# Side-chain replacements in a minibinder against a Nocardioides FAS1 domain-containing protein

Target sequence: MLKRHLAGPVAGALVAAALATAPIAPANAQRAAGTDSLAALLAADGQKLDKNWKDFDIIEAAVLTVAGAKPETPLLALTNGKKRLTAFAPTDAAFRKLVADLTGTAPKSEKATVDAILATYDVDTIESVLLYHVVAGATLNSTKVVAAAKKKQKITMANGATIRVKLKKGKVVLVDKDRNDRDARAIPKLLDLNKGNRQIGHGIDRVLRPLDL

Starting binder sequence: QLMLELMEKFAQLVLKRMKKTEDDSDIAEYIALYFAFLEAMLQAKNEEEAEKIYETGVKALEEMVEALKEKEEQ

The target is a FAS1 domain-containing protein from Nocardioides, and the binder is a 74-residue helical miniprotein. The site is largely helical, combining nonpolar target residues such as V63, L64 and L76 with charged ones such as D57, E60, E110 and K111. All structures and binding effects here are computed, not measured. The starting design, which has no reliable modelled pose, serves as the initial lead.

## L42N

With L42N introduced in binder helix 2, predicted affinity rises sharply. A defined pose emerges in which N42 rests against target T79 and hydrogen-bonds to its backbone. Leucine's side chain cannot form this bond, so the amide plausibly helps fix the binder's position. This variant becomes the current lead.

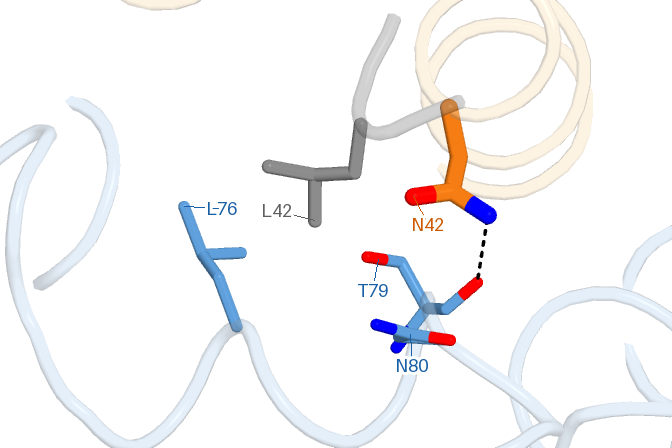
L42N near target L76, T79 and N80, with the old side chain gray, the new one orange and target residues blue. The close-ups each come from a single predicted structure, whose polar contacts are dashed; some don't hold up in repeat predictions, and the text doesn't count them.

## E8S

In the presence of E8S, modelled binding appears enhanced. In helix 1, E8 only packs against target P71, whereas S8 keeps that contact and hydrogen-bonds to the backbone of target G68. A short hydroxyl side chain probably suits this close approach better than a long acid. Binder M7 and Q12 also gain packing, while L4 and F35 lose some. The replacement is carried forward.

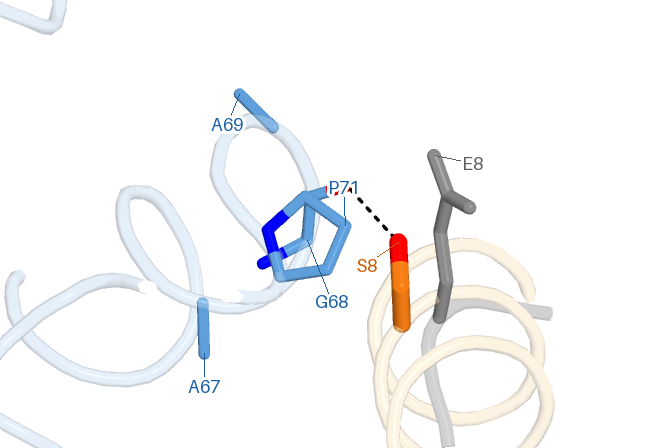
E8S beside target A67, G68, A69 and P71.

## L4M and F35W

The binder bearing L4M and F35W is predicted to bind far worse than the current lead. Binder F35, in helix 2, sits against target A39, L42, E60 and V63; W35 also reaches A43 and L78. In helix 1, M4 packs against target E72, which L4 only grazes. However, the pose shifts, and binder M7, V14 and I31 lose contacts. The larger ring may displace the binder, although neither replacement is tested alone.

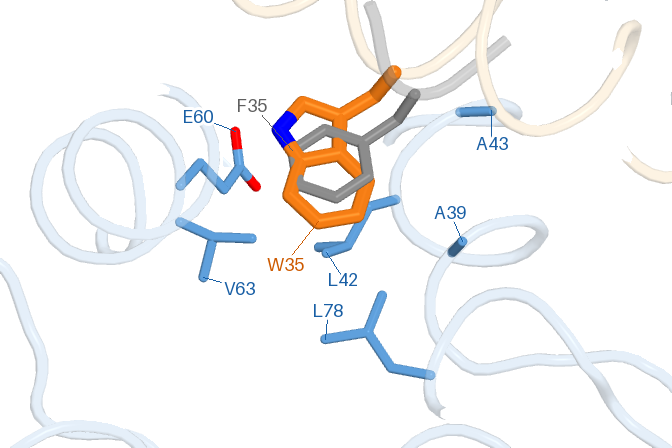
F35W among target A39, L42, A43, E60, V63 and L78.

## D24N

For D24N, the prediction is greatly weakened binding. Binder D24, in helix 2, packs against target S109 and E110 and hydrogen-bonds to the backbone of E110 and K111. Asparagine removes a potential repulsion with E110, yet no reliable pose remains. A carboxylate is a strong acceptor for backbone NH groups, which likely outweighs the nearby like charge.

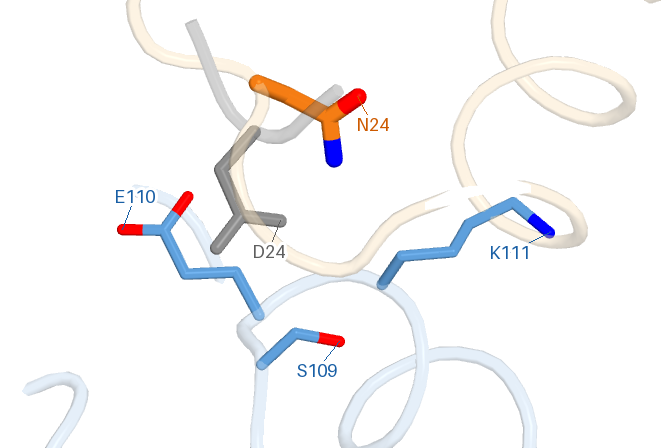
D24N, laid onto the earlier design's pose, near target S109, E110 and K111.

## I27V

With I27V, predicted binding stays about level. Both side chains pack against target K111 from helix 2, so the extra carbon of isoleucine seems dispensable. The pose shifts, adding contacts with target A7 and A11 for no net benefit, and the lead is unchanged.

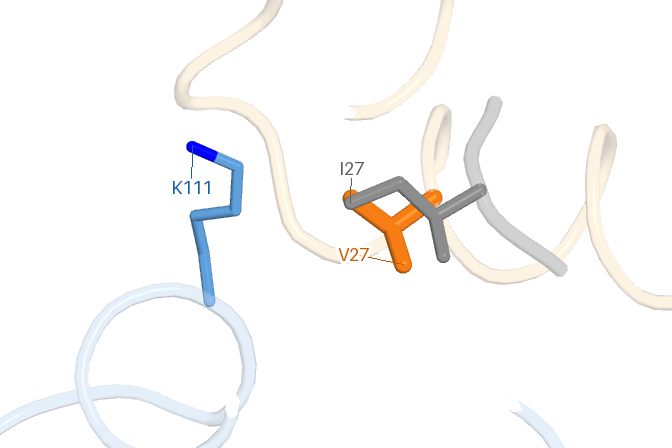
I27V next to target K111.

## I27W and A40V

Swapped into the current lead, I27W and A40V leave expected binding essentially unaltered. Binder W27 extends beyond target K111 to A61, E110 and V114, while binder V40 meets target L14 and A18 where alanine had no stable contact. The pose shifts: binder S8 gains a backbone hydrogen bond to target A67, but D24 loses its bond to target E110, and M7 and V14 lose packing. Gains and losses may cancel, and the pair is not kept.

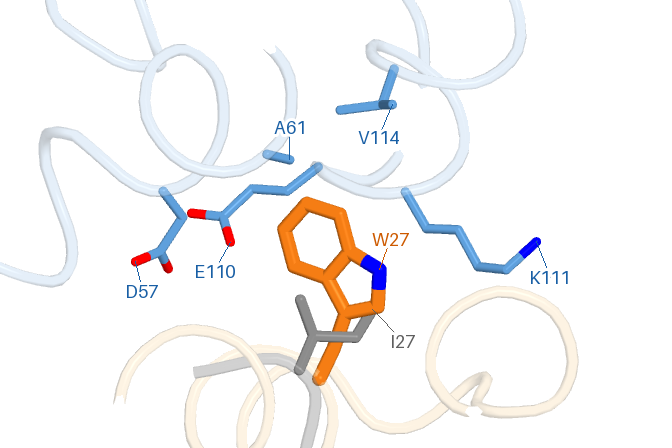
I27W near target D57, A61, E110, K111 and V114.

## E22I

With E22I introduced, computed affinity falls steeply. Binder E22, in the loop between helices 1 and 2, forms a salt bridge with target K111, whereas isoleucine only brushes that lysine. Binder K19 gains a backbone hydrogen bond to K111, and M7 loses target L76. Exchanging a complementary charge for a hydrophobic group in this polar setting is a likely cause.

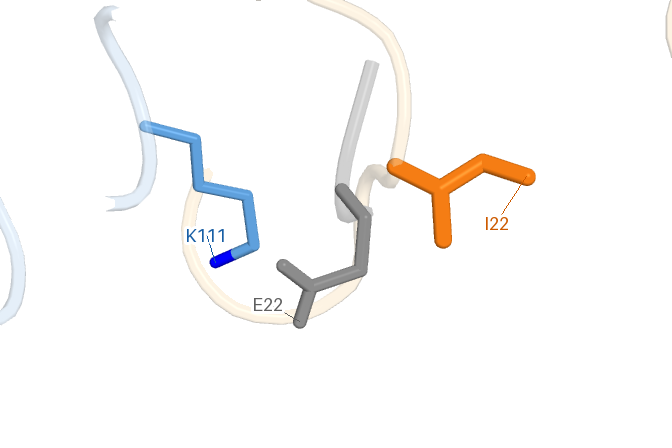
E22I beside target K111.

## M64L

In the presence of M64L, predicted binding appears unaffected. Binder M64, in helix 3, has no persistent target contact, and leucine makes only a glancing one with target V10. A conservative change at the margin seems to matter little, and it is not retained.

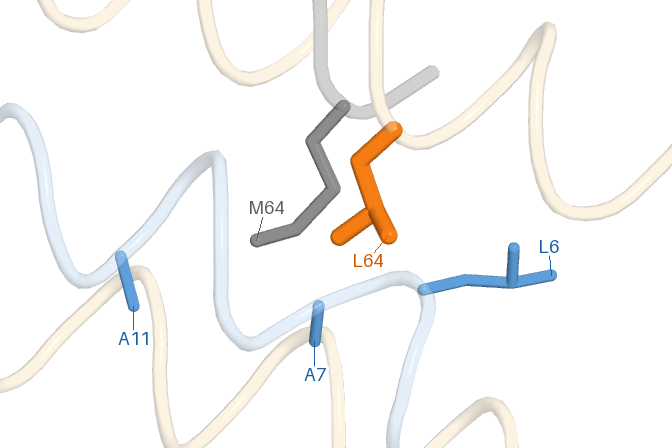
M64L near target L6, A7 and A11.

## V14K and F35L

The binder bearing V14K and F35L is expected to hold the target much less well than the current lead, and it has no dependable pose. Binder V14, in helix 1, packs against target L64, so lysine brings charge to a nonpolar contact. Leucine at 35 removes the ring that spans target A39, L42, E60 and V63. Either change could be responsible.

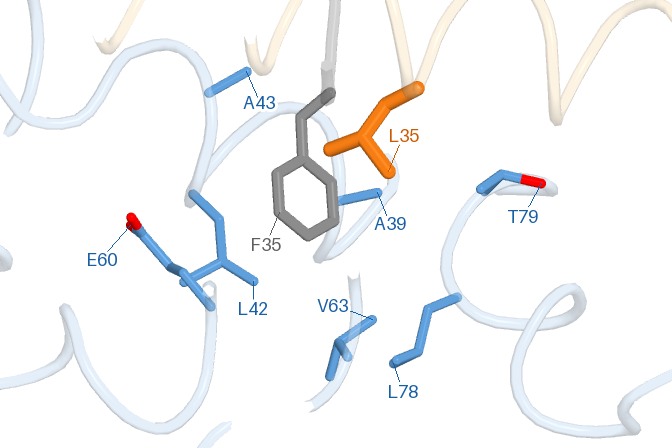
F35L among target A39, L42, A43, E60, V63, L78 and T79.

## T21D

For T21D, the model indicates much weaker binding. Binder T21, in the loop, lightly touches target K111, while aspartate makes no lasting contact. The pose shifts, and despite new packing by binder L4, L15 and M18, S8 loses target G68 and P71, and M7 loses L76. An added acid near binder E22 and D24 may disturb the loop.

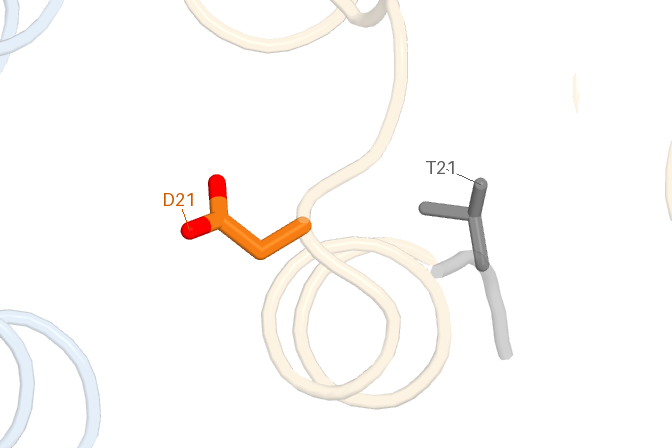
T21D, with the old binder laid onto the new pose and no target residue close enough to be drawn.

## L15Y and Q74S

With L15Y and Q74S, predicted binding drops sharply and no reliable pose is found. Binder L15, in helix 1, packs against target L64 and T65, whereas the terminal Q74 has no regular contact. Crowding by tyrosine is the likelier explanation, but the two effects are not separated.

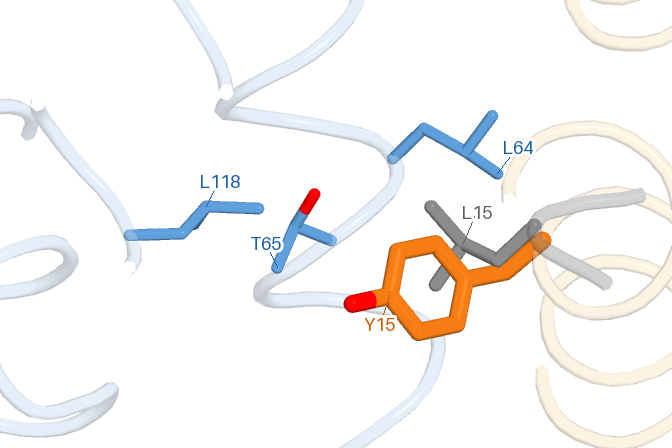
L15Y near target L64, T65 and L118.

## L15V and I27L

Swapped into the current lead, L15V and I27L boost predicted binding. Binder V15 keeps target L64 but gives up T65, and binder L27 packs against target E110 as well as K111. Binder A11 and M18 gain packing on target A67 and A61, respectively, and K19 gains a backbone hydrogen bond to K111.

The smaller valine may let helix 1 settle closer, though credit belongs to the pair. The gain comes despite losing binder E39's hydrogen bond to target S37 and the E22 salt bridge, so that bridge is not essential in every context. Both replacements are carried forward.

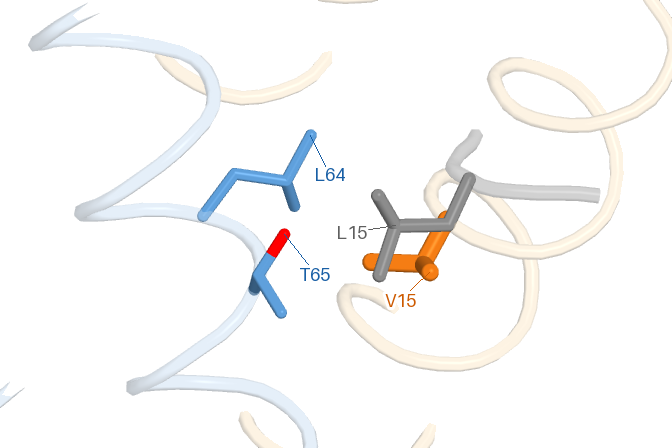
L15V beside target L64 and T65.

## A28R

With A28R introduced, modelled affinity holds steady. In helix 2, binder A28 scarcely reaches target D57, whereas arginine packs against it and forms salt bridges with target D57 and E110. The cost of desolvating and ordering a flexible, charged side chain may offset these bridges. The lead keeps alanine.

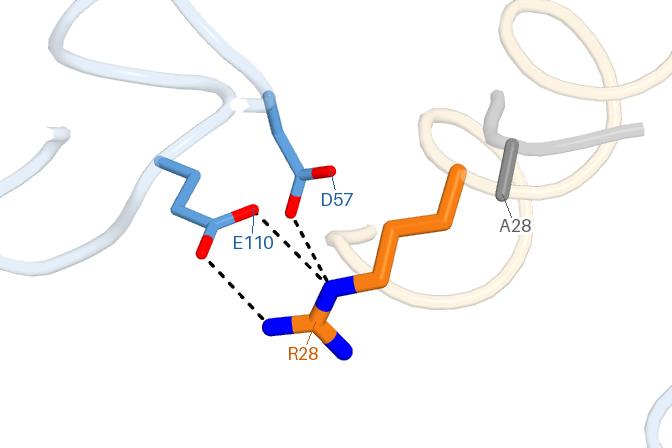
A28R near target D57 and E110.

## Q43R

In the presence of Q43R, expected binding is about the same. Binder Q43, in helix 2, grazes target A22, while arginine packs against and hydrogen-bonds to target T21. This peripheral bond apparently adds little, and the replacement is not adopted.

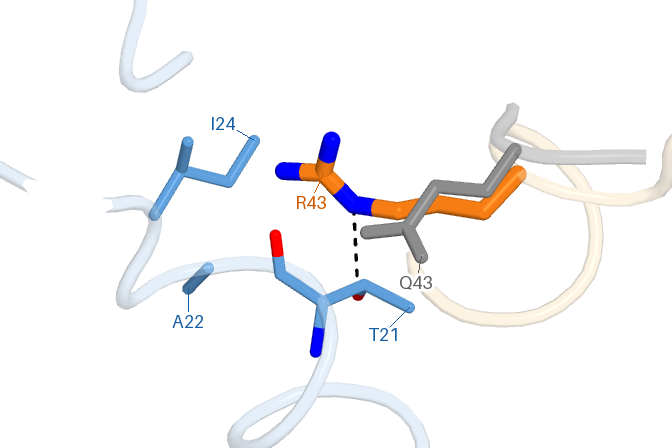
Q43R near target T21, A22 and I24.

## E63A

The binder bearing E63A is predicted to bind far more weakly than the current lead, with no trustworthy pose. Binder E63, in helix 3, has no stable target contact, so the interface does not explain this result. An effect on the binder's own structure is possible.

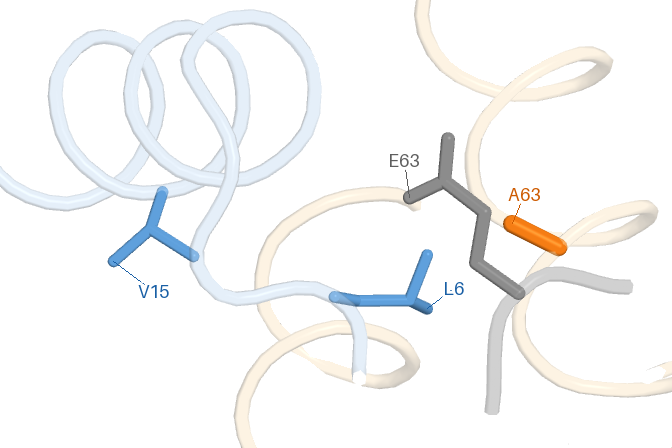
E63A near target L6 and V15.

## A28R and Y34F

For A28R with Y34F, computed binding is greatly weakened. Binder R28 now forms salt bridges with target D45, D57 and E60, and F34, in helix 2, packs against target L64 as tyrosine does. The pose shifts, and although binder L4 and V15 gain packing, A11 loses target A67. Binder S8 loses P71 and trades its side-chain bond to G68 for a backbone one. Because A28R alone is neutral, loss of the tyrosine hydroxyl, by itself or combined with arginine, is the probable cause.

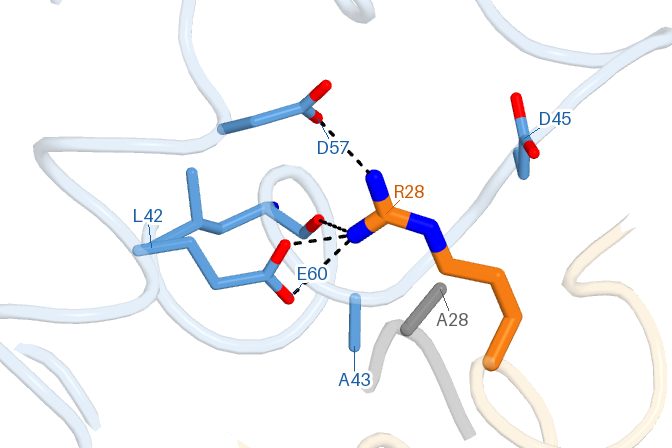
A28R among target L42, A43, D45, D57 and E60.

## The resulting design and the target's preferences

The best design carries E8S, L15V, I27L and L42N. It has a confidently modelled interface and is predicted to bind far better than the start.

Final binder sequence: QLMLELMSKFAQLVVKRMKKTEDDSDLAEYIALYFAFLEAMNQAKNEEEAEKIYETGVKALEEMVEALKEKEEQ

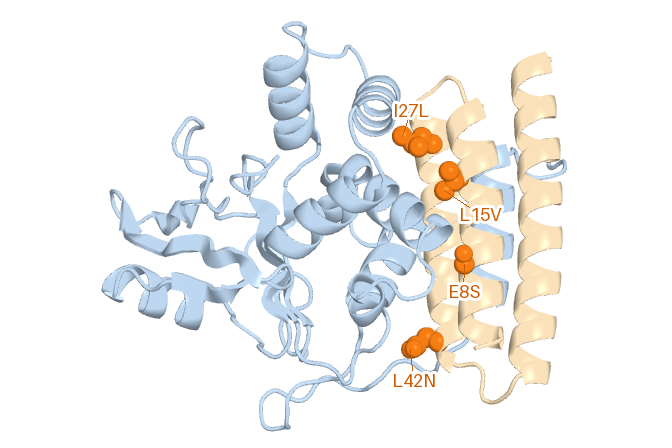
The final complex, with the target pale blue, the binder pale orange and side chains that differ from the start as orange spheres.

The predictions favor short polar side chains that hydrogen-bond to the target's backbone: serine at binder position 8 for G68, aspartate at 24 for E110 and K111, and asparagine at 42 for T79. Between these anchors, they favor compact nonpolar residues at 14 and 15 and tyrosine at 34 against target L64, with phenylalanine at 35 against target A39, L42, A43, E60 and V63. Several of these packing preferences rest on paired replacements. Position 27 accepts hydrophobic residues of varied size, with leucine in the best design.

The predictions argue against changing binder T21 to an acid, E22 to a hydrophobe, D24 to an amide or E63 to alanine. More tentatively, they disfavor charge at 14, bulk at 15 and resizing 35. Extra salt bridges or peripheral contacts bring no predicted gain by themselves, and shifts in pose that cost helix 1 its contacts often accompany weaker modelled binding.